Q: What is the target, and where does the binder sit?

A: It is a ketosteroid isomerase-like protein from Bacteroidota. The site is a stretch of strands and adjoining loops, with hydrophobic side chains bordered by charged ones. All structures and binding outcomes here are computed from models, not measured.

Q: The target sequence is: MKKITALAASLLIGVAVQQTANGQTKQSNSSKTNKTTTMENQSAQQQIEKSLTIYFDALNKSSVEQAVGQYTADGVFMPTGLPTASGTAELNIAYTNVFKAIQLNVKFDIEEITVADDIAFVRTQSHGTQLIHATGQKTEELNREFFLLKRENGAWKIARYMFNQPK

The starting design, a 65-residue minibinder with two helices, is: SEERRRRLIELLRAAVRQLRDNVEMFEEKMENGGEEEAEEYLAEFEEMVPFFLEIIRELLRRLRQ

Co-folded model of the target and the binder:
């Protein structure tokens, strides 16, 4: 039970992305001296925030297609307590099993975004609930997430994703 | 460019910060969570190490270009 439940709960963070505008807490206050580079970084941050919002919405909707669709073709999901899933076929299986086991309702807050070239790191913290289908129990979830994103076919996608519980 | 190089260094710093945070979390589990919880966290942290090495090596490779 802890394997699938912890994984699903830990993986699955809500969409309530009122806090996605948290990108405004970045010190990026728009010095226009290097306009092209600055504008590209701001656009990348906004695109990344949107990509993660779509991913977490997919989790709350239990949509395997939408969740896996936010990964790169060689994406890797490293869930706590469960086997690592690598590539689209394994990701489909992993998320199918997660959504059979639980229903999530979670929100996330972005704590850090760093972007260079076609690579980004994002740290988030998430909170919410999961409903365990087998027992009908609803538990609270609180997690920290680390995402490595890369551009693929013009979009920011999750290349590597792992999480653990906060301190 | 210098700006690109600086951004790559920032990304490298972020990866290193995450590794540091993982060590600190292990310490907290040892202090507050008990032996079994700390061992579980250590096993998960060990699984993450190759991932961090992969990205650090790629960032270093890009910095040499």
């Amino acid at each position: 039970m802890k394997k699938i439940t912890a994984l699903a709960a830990s993986l699955l963070i809500g969409v309530a992305v009122q806090q996605t505008a948290n990108g405004q807490t970045k010190q990026s206050n728009s010095s226009k001296t290097n306009k092209t580079t600055t504008m590209e970084n701001q656009s990348a941050q906004q695109q990344i925030e949107k990509s993660l919002t779509i991913y977490f919405d997919a989790l709350n909707k239990s949509s395997v297609e939408q969740a896996v669709g936010q990964y790169t073709a060689d994406g890797v999901f490293m869930p706590t307590g469960l086997p690592t899933a690598s590539g689209t076929a394994e990701l489909n299986i992993a998320y199918t099993n997660v959504f059979k086991a639980i229903q999530l309702n979670v929100k996330f807050d972005i704590e850090e975004i760093t972007v260079a070239d076609d690579i980004a790191f994002v740290r988030t913290q998430s909170h919410g609930t999961q409903l365990i289908h087998a027992t009908g129990q609803k538990t609270e979830e609180l997690n920290r997430e680390f995402f490595l994103l890369k551009r693929e076919n013009g979009a920011w996608k999750i290349a590597r994703y792992m999480f653990n519980q906060p301190k | 460019s210098e700006e690109r190089r600086r951004r790559l260094i920032e990304l490298l710093r972020a990866a290193v910060r995450q590794l540091r945070d993982n060590v600190e979390m292990f310490e907290e589990k040892m202090e507050n969570g008990g032996e079994e919880e700390a061992e579980e966290y250590l096993a998960e942290f060990e699984e993450m190490v190759p991932f961090f090495l992969e990205i650090i090596r790629e960032l270093l490779r890009r910095l040499r270009q």

How are substitutions judged?

A: Each round makes one substitution in the reference, the best design so far, and compares the two.

Q: Binder Glu40, in helix 2, has no steady target contact. Is E40Y bad news for binding?

A: Neither good nor bad, by prediction, so the reference stays. Tyr40 only grazes target Gly81, probably too peripheral a contact to matter.

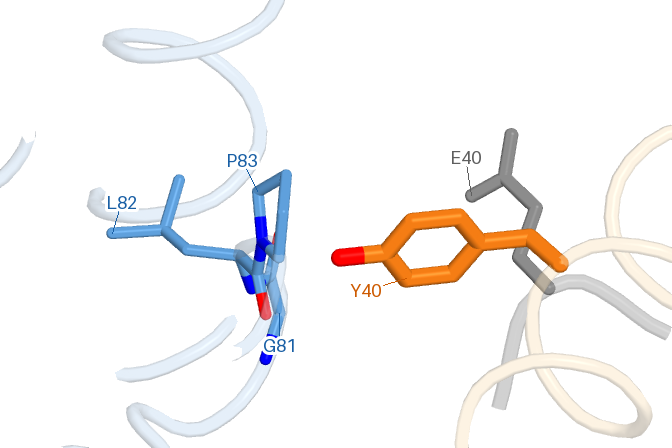
E40Y, with the old binder laid onto the new pose, shows the old side chain in gray, the new in orange, and target Gly81, Leu82 and Pro83 in blue. Each close-up shows one of several predicted models, with close polar atoms joined by dashes; the description keeps to bonds found in a majority of the models.

Q: Binder Gln18, in helix 1, hydrogen-bonds to target Arg123 and touches Phe146. Does Q18E damage the interface?

A: No, predicted binding holds about level. Glu18 forms a salt bridge with target Arg144 instead, apparently an even trade, and is not kept.

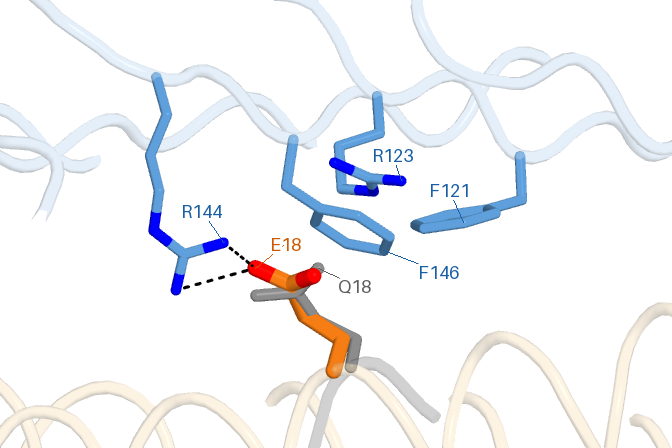
Q18E beside target Phe121, Arg123, Arg144 and Phe146.

Q: Binder Arg62, in helix 2, forms salt bridges with target Asp117 and Asp118 and rests against Ile119. Is R62W positive, negative or null for affinity?

A: Strongly negative, as modelled. The variant has no reliable placement, so its contacts are uncertain. Losing the charge that complements both aspartates is a plausible cause.

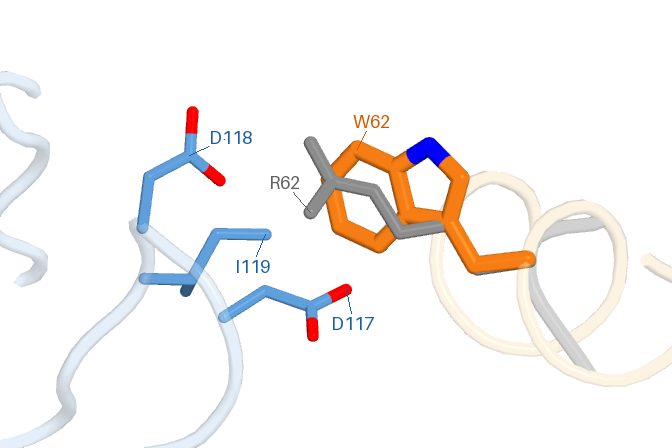
R62W, laid onto the earlier design's pose, near target Asp117, Asp118 and Ile119.

Q: Binder Ala14, in helix 1, touches target Phe121. Is A14E bad news?

A: Yes, predicted binding weakens. Glu14 still touches the ring but also meets target Glu112, and the binder shifts. Repulsion between the two acids is the likely cost.

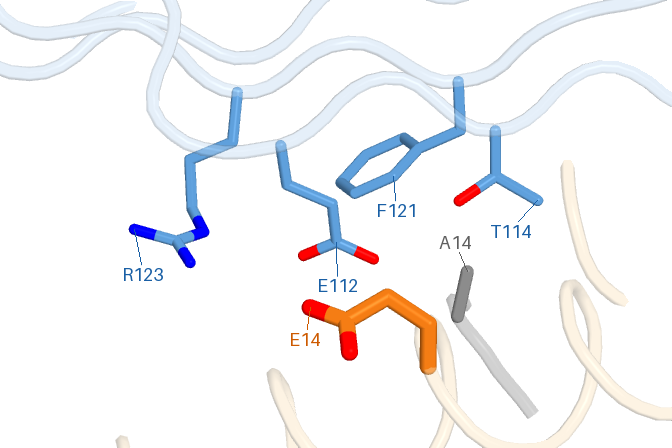
A14E among target Glu112, Thr114, Phe121 and Arg123.

Q: Binder Phe52, in helix 2, lies against target Phe146 and Met162. Can you tell me whether F52P damages the interface?

A: Yes, binding is expected to suffer. Pro52 makes no lasting target contact. The ring's packing is gone, and proline, lacking a backbone amide hydrogen, may also disturb the helix.

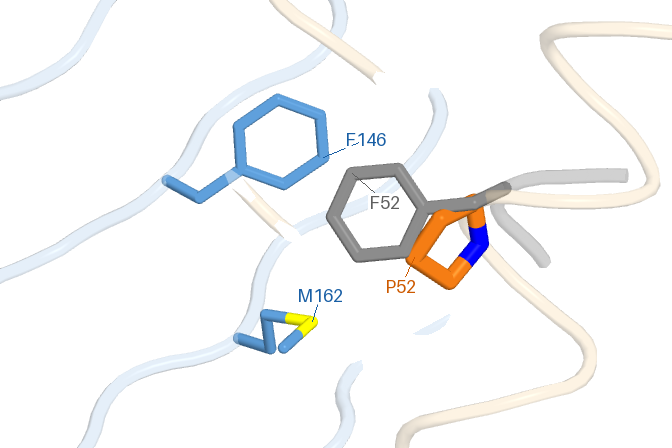
F52P with target Phe146 and Met162.

Q: Back to binder Gln18, which contacts target Arg123 and Phe146. How would you rate Q18D?

A: Null in the predictions, so the reference stands. Asp18 pairs with target Arg123 and touches Phe121 and Phe146, but its nearness to the negative Glu112 may cancel any benefit.

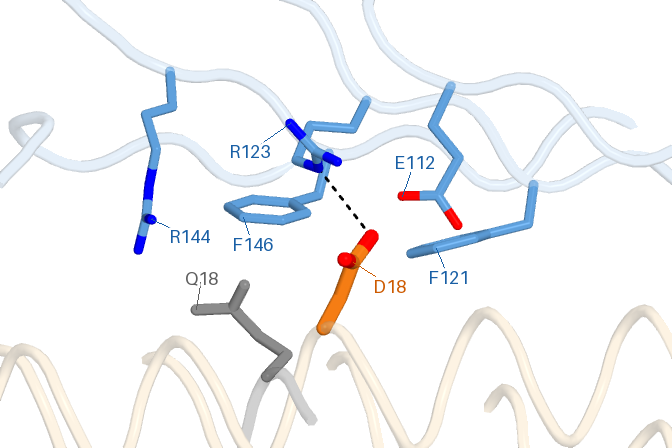
Q18D among target Glu112, Phe121, Arg123, Arg144 and Phe146.

Q: Is R62F bad news, where binder Arg62 pairs with target Asp117 and Asp118?

A: Yes, predicted binding falls, and no dependable pose emerges. Both aromatic replacements fare worse than arginine, suggesting that a ring cannot stand in for positive charge here.

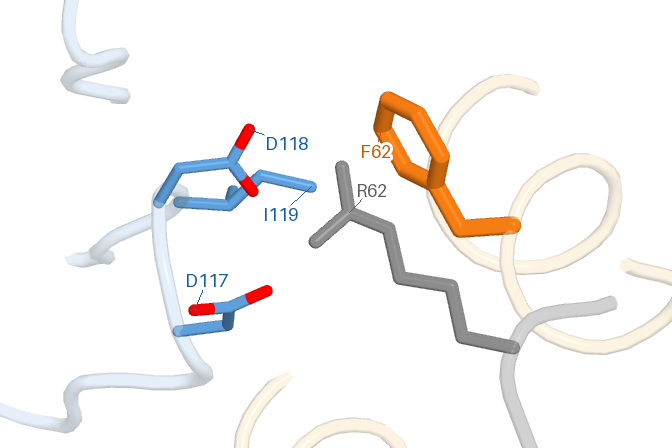
R62F near target Asp117, Asp118 and Ile119.

Q: Q18A replaces binder Gln18, with its hydrogen bond to target Arg123 and contact with Phe146. Does that damage the interface?

A: No, predicted binding improves greatly, and Q18A joins the reference. Ala18 nestles against target Phe121 and Phe146. Binder Asn22 gains a hydrogen bond to target Asn164, and binder Phe51 reaches target Phe121, though some other contacts lapse. Q18D makes those two gains too, so the likelier explanation is a small, uncharged side chain suiting the aromatic patch.

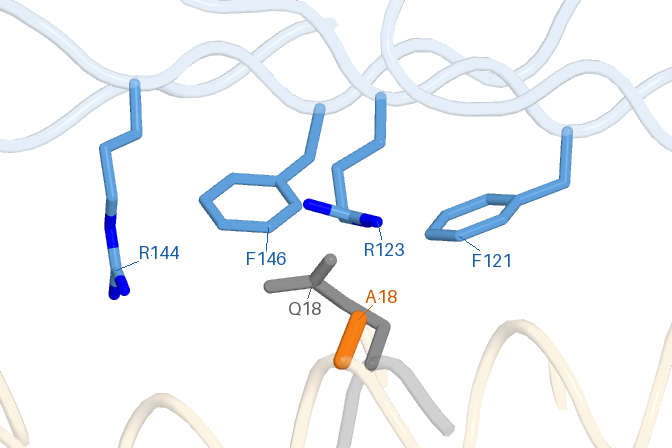
Q18A beside target Phe121, Arg123, Arg144 and Phe146.

Q: Binder Phe51, in helix 2, now touches target Met78, Phe121, Phe146, Phe147, Arg160, Tyr161 and Met162. Rate F51N for affinity.

A: Strongly negative, by prediction. Asn51 retains target Met78 and hydrogen-bonds to Arg160, which probably cannot repay the loss of such broad hydrophobic packing.

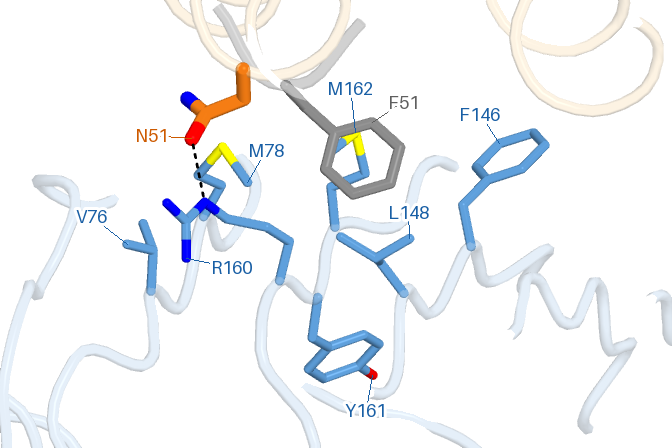
F51N with target residues including Met78, Phe146, Arg160 and Met162.

Q: Binder Glu28, in helix 1, leans on target Lys167. Is E28H bad news?

A: Yes, modelled binding is weaker. His28 has no steady target partner, perhaps because a mostly neutral ring attracts lysine less than glutamate does.

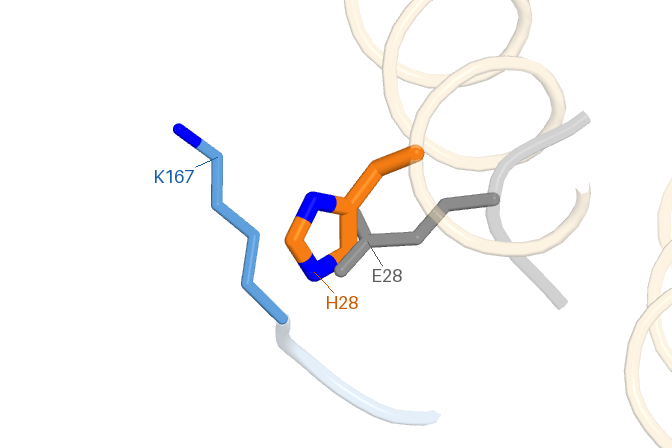
E28H with target Lys167.

Q: Binder Arg4, early in helix 1, forms a salt bridge with target Asp117. Does R4D harm the interface?

A: Yes, predicted binding suffers badly. Asp4 loses steady contact, and binder Arg62 also loses its bridge to target Asp117. The acidic loop probably repels the added acid.

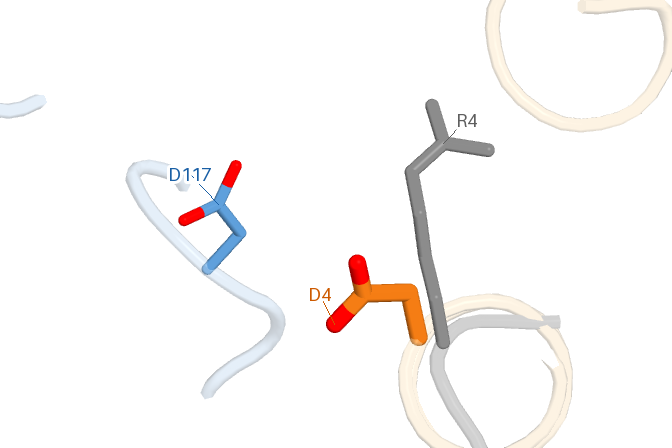
R4D with target Asp117.

Q: Returning to binder Phe51, among the target's aromatics and methionines, is F51V positive, negative or null?

A: Negative for predicted affinity. Val51 touches target Met78, Arg160 and Met162 but none of the rings. Hydrophobic character alone seems insufficient without phenylalanine's reach.

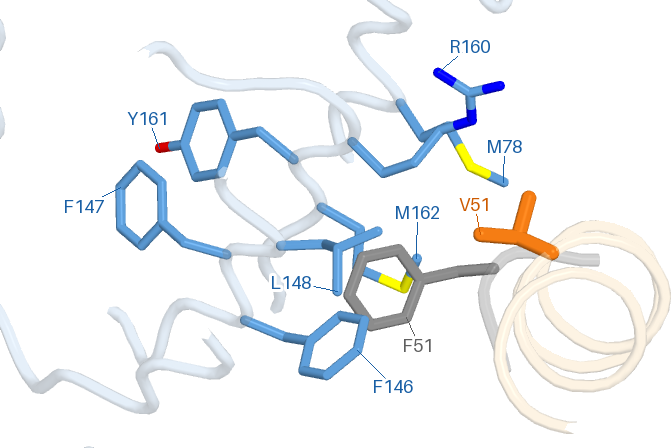
F51V with target residues including Met78, Phe146, Arg160 and Met162.

Q: Binder Glu44, in helix 2, rests on target Thr80. Is E44L bad news?

A: Yes, computed binding drops. Leu44 still touches target Thr80, while binder Glu28 loses target Lys167. These contacts do not clearly explain the decline.

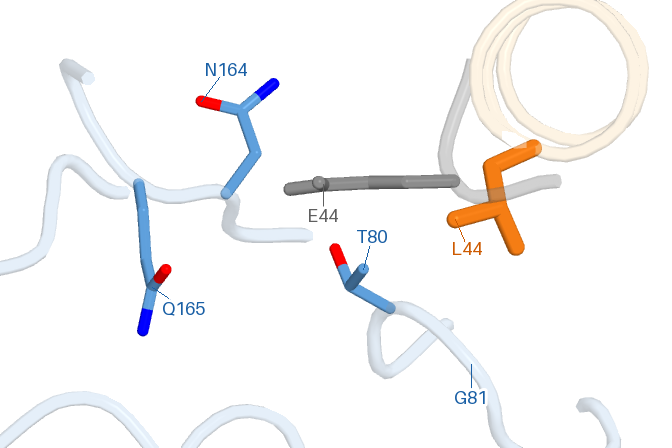
E44L near target Thr80, Gly81, Asn164 and Gln165.

Q: In this reference, binder Phe52 touches only target Met162. Does F52I damage the interface?

A: Yes, binding is predicted to suffer greatly, with no trustworthy pose to explain it. Since proline also does poorly, the ring may support the interface beyond its direct contact.

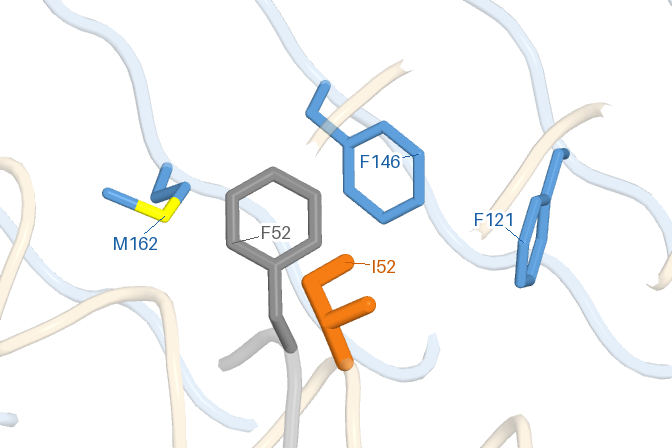
F52I near target Phe121, Phe146 and Met162.

Q: Binder Arg17, in helix 1, makes a salt bridge with target Glu112. How does R17K rate?

A: Negative, as modelled. Lys17 loses the bridge and lies near the positive target Arg123. The charge is unchanged, so arginine's length and shape probably place it better.

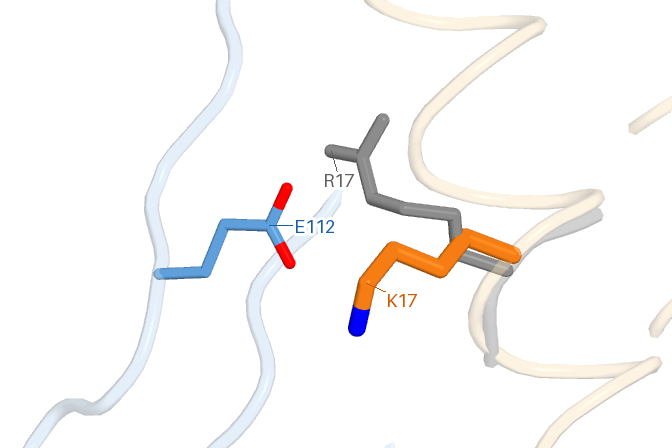
R17K with target Glu112.

Q: Is E28D bad news, where binder Glu28 meets target Lys167?

A: Yes, predicted binding declines. Asp28 keeps the charge but loses the contact, suggesting that reach matters. That contact also disappears harmlessly with E40Y and Q18D, however, so the explanation is incomplete.

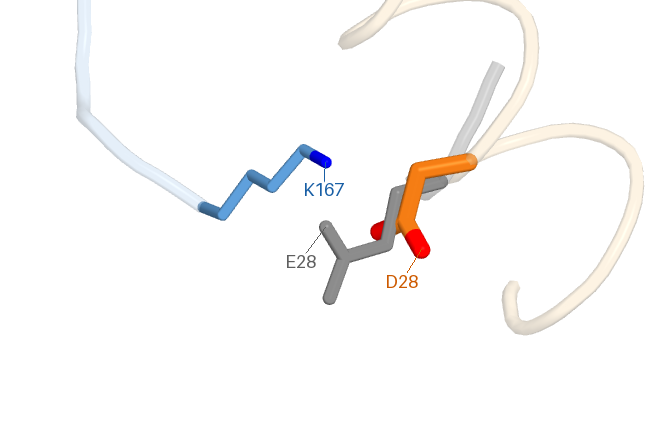
E28D with target Lys167.

Q: Binder Ala18 sits against target Phe121 and Phe146. Does A18Y harm the interface?

A: Yes, binding is expected to weaken. Tyr18 touches target Phe146 and Met162, while binder Phe51 loses target Phe121 and Phe146. The bulky tyrosine may crowd it off that patch.

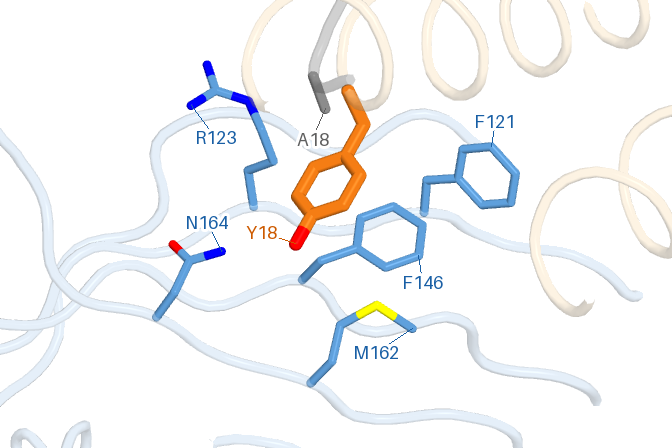
A18Y among target Phe121, Arg123, Phe146, Met162 and Asn164.

Q: Binder Asn22, in helix 1, hydrogen-bonds to target Arg144 and Asn164 and touches Phe146. Rate N22W.

A: Strongly negative for predicted affinity. Trp22 lies against target Phe163 and Asn164 without either hydrogen bond, and binder Phe51 again loses target Phe121 and Phe146. A compact polar group seems to fit better than a large ring.

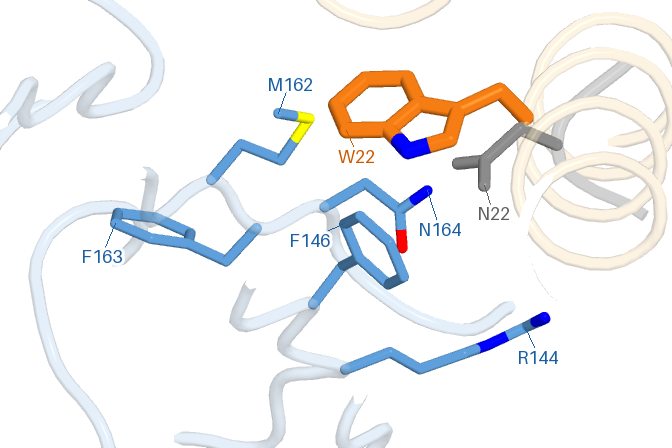
N22W among target Arg144, Phe146, Met162, Phe163 and Asn164.

Q: Binder Ala15, in helix 1, now just brushes target Phe121. Is A15V bad news?

A: No, it is good news in the predictions, and A15V joins the reference. Val15 settles against target Phe121, although binder Ala14 loses that ring and binder Phe51 loses target Phe147. Valine's extra methyl groups probably fill a small gap.

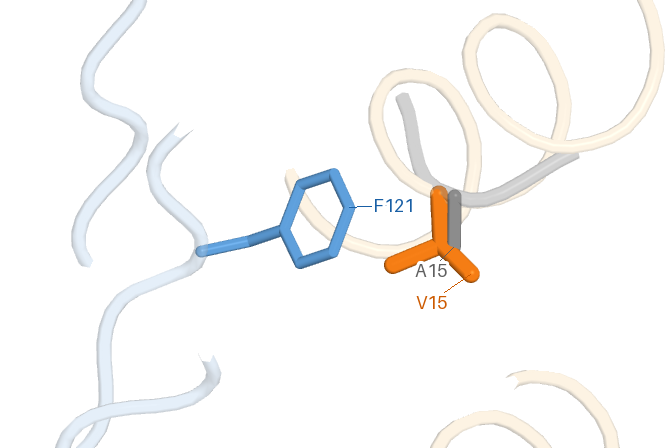
A15V with target Phe121.

Q: Which design is best overall?

A: The one carrying Q18A/A15V, predicted to bind far better than the start, with a confidently modelled interface. Its sequence is: SEERRRRLIELLRAVVRALRDNVEMFEEKMENGGEEEAEEYLAEFEEMVPFFLEIIRELLRRLRQ

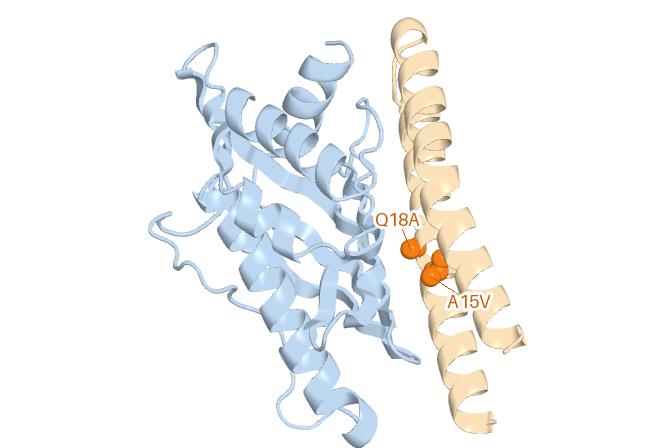
The whole final complex, with the target pale blue, the binder pale orange and the Q18A/A15V side chains as orange spheres.

Q: What does this target want from a binder?

A: The predictions favor a closely fitted hydrophobic center over target Phe121, Phe146 and Met162. On the binder, that means a small Ala18, a somewhat larger Val15, and aromatic rings at Phe51 and Phe52, with Asn22 supplying hydrogen bonds alongside. Binder Leu11 and Ile55 also pack here but are untested.

Around the center, they favor complementary charges: binder Arg4 and Arg62 at the target's Asp117 and Asp118 loop, binder Arg17 at target Glu112, and binder Glu28 at target Lys167.

They disfavor acids at binder positions 4 and 14, bulky rings at 18, 22 and 62, smaller side chains at 51 and 52, and leucine at 44. Even the charge-preserving R17K and E28D lower predicted binding, so a side chain's reach appears to matter along with its charge.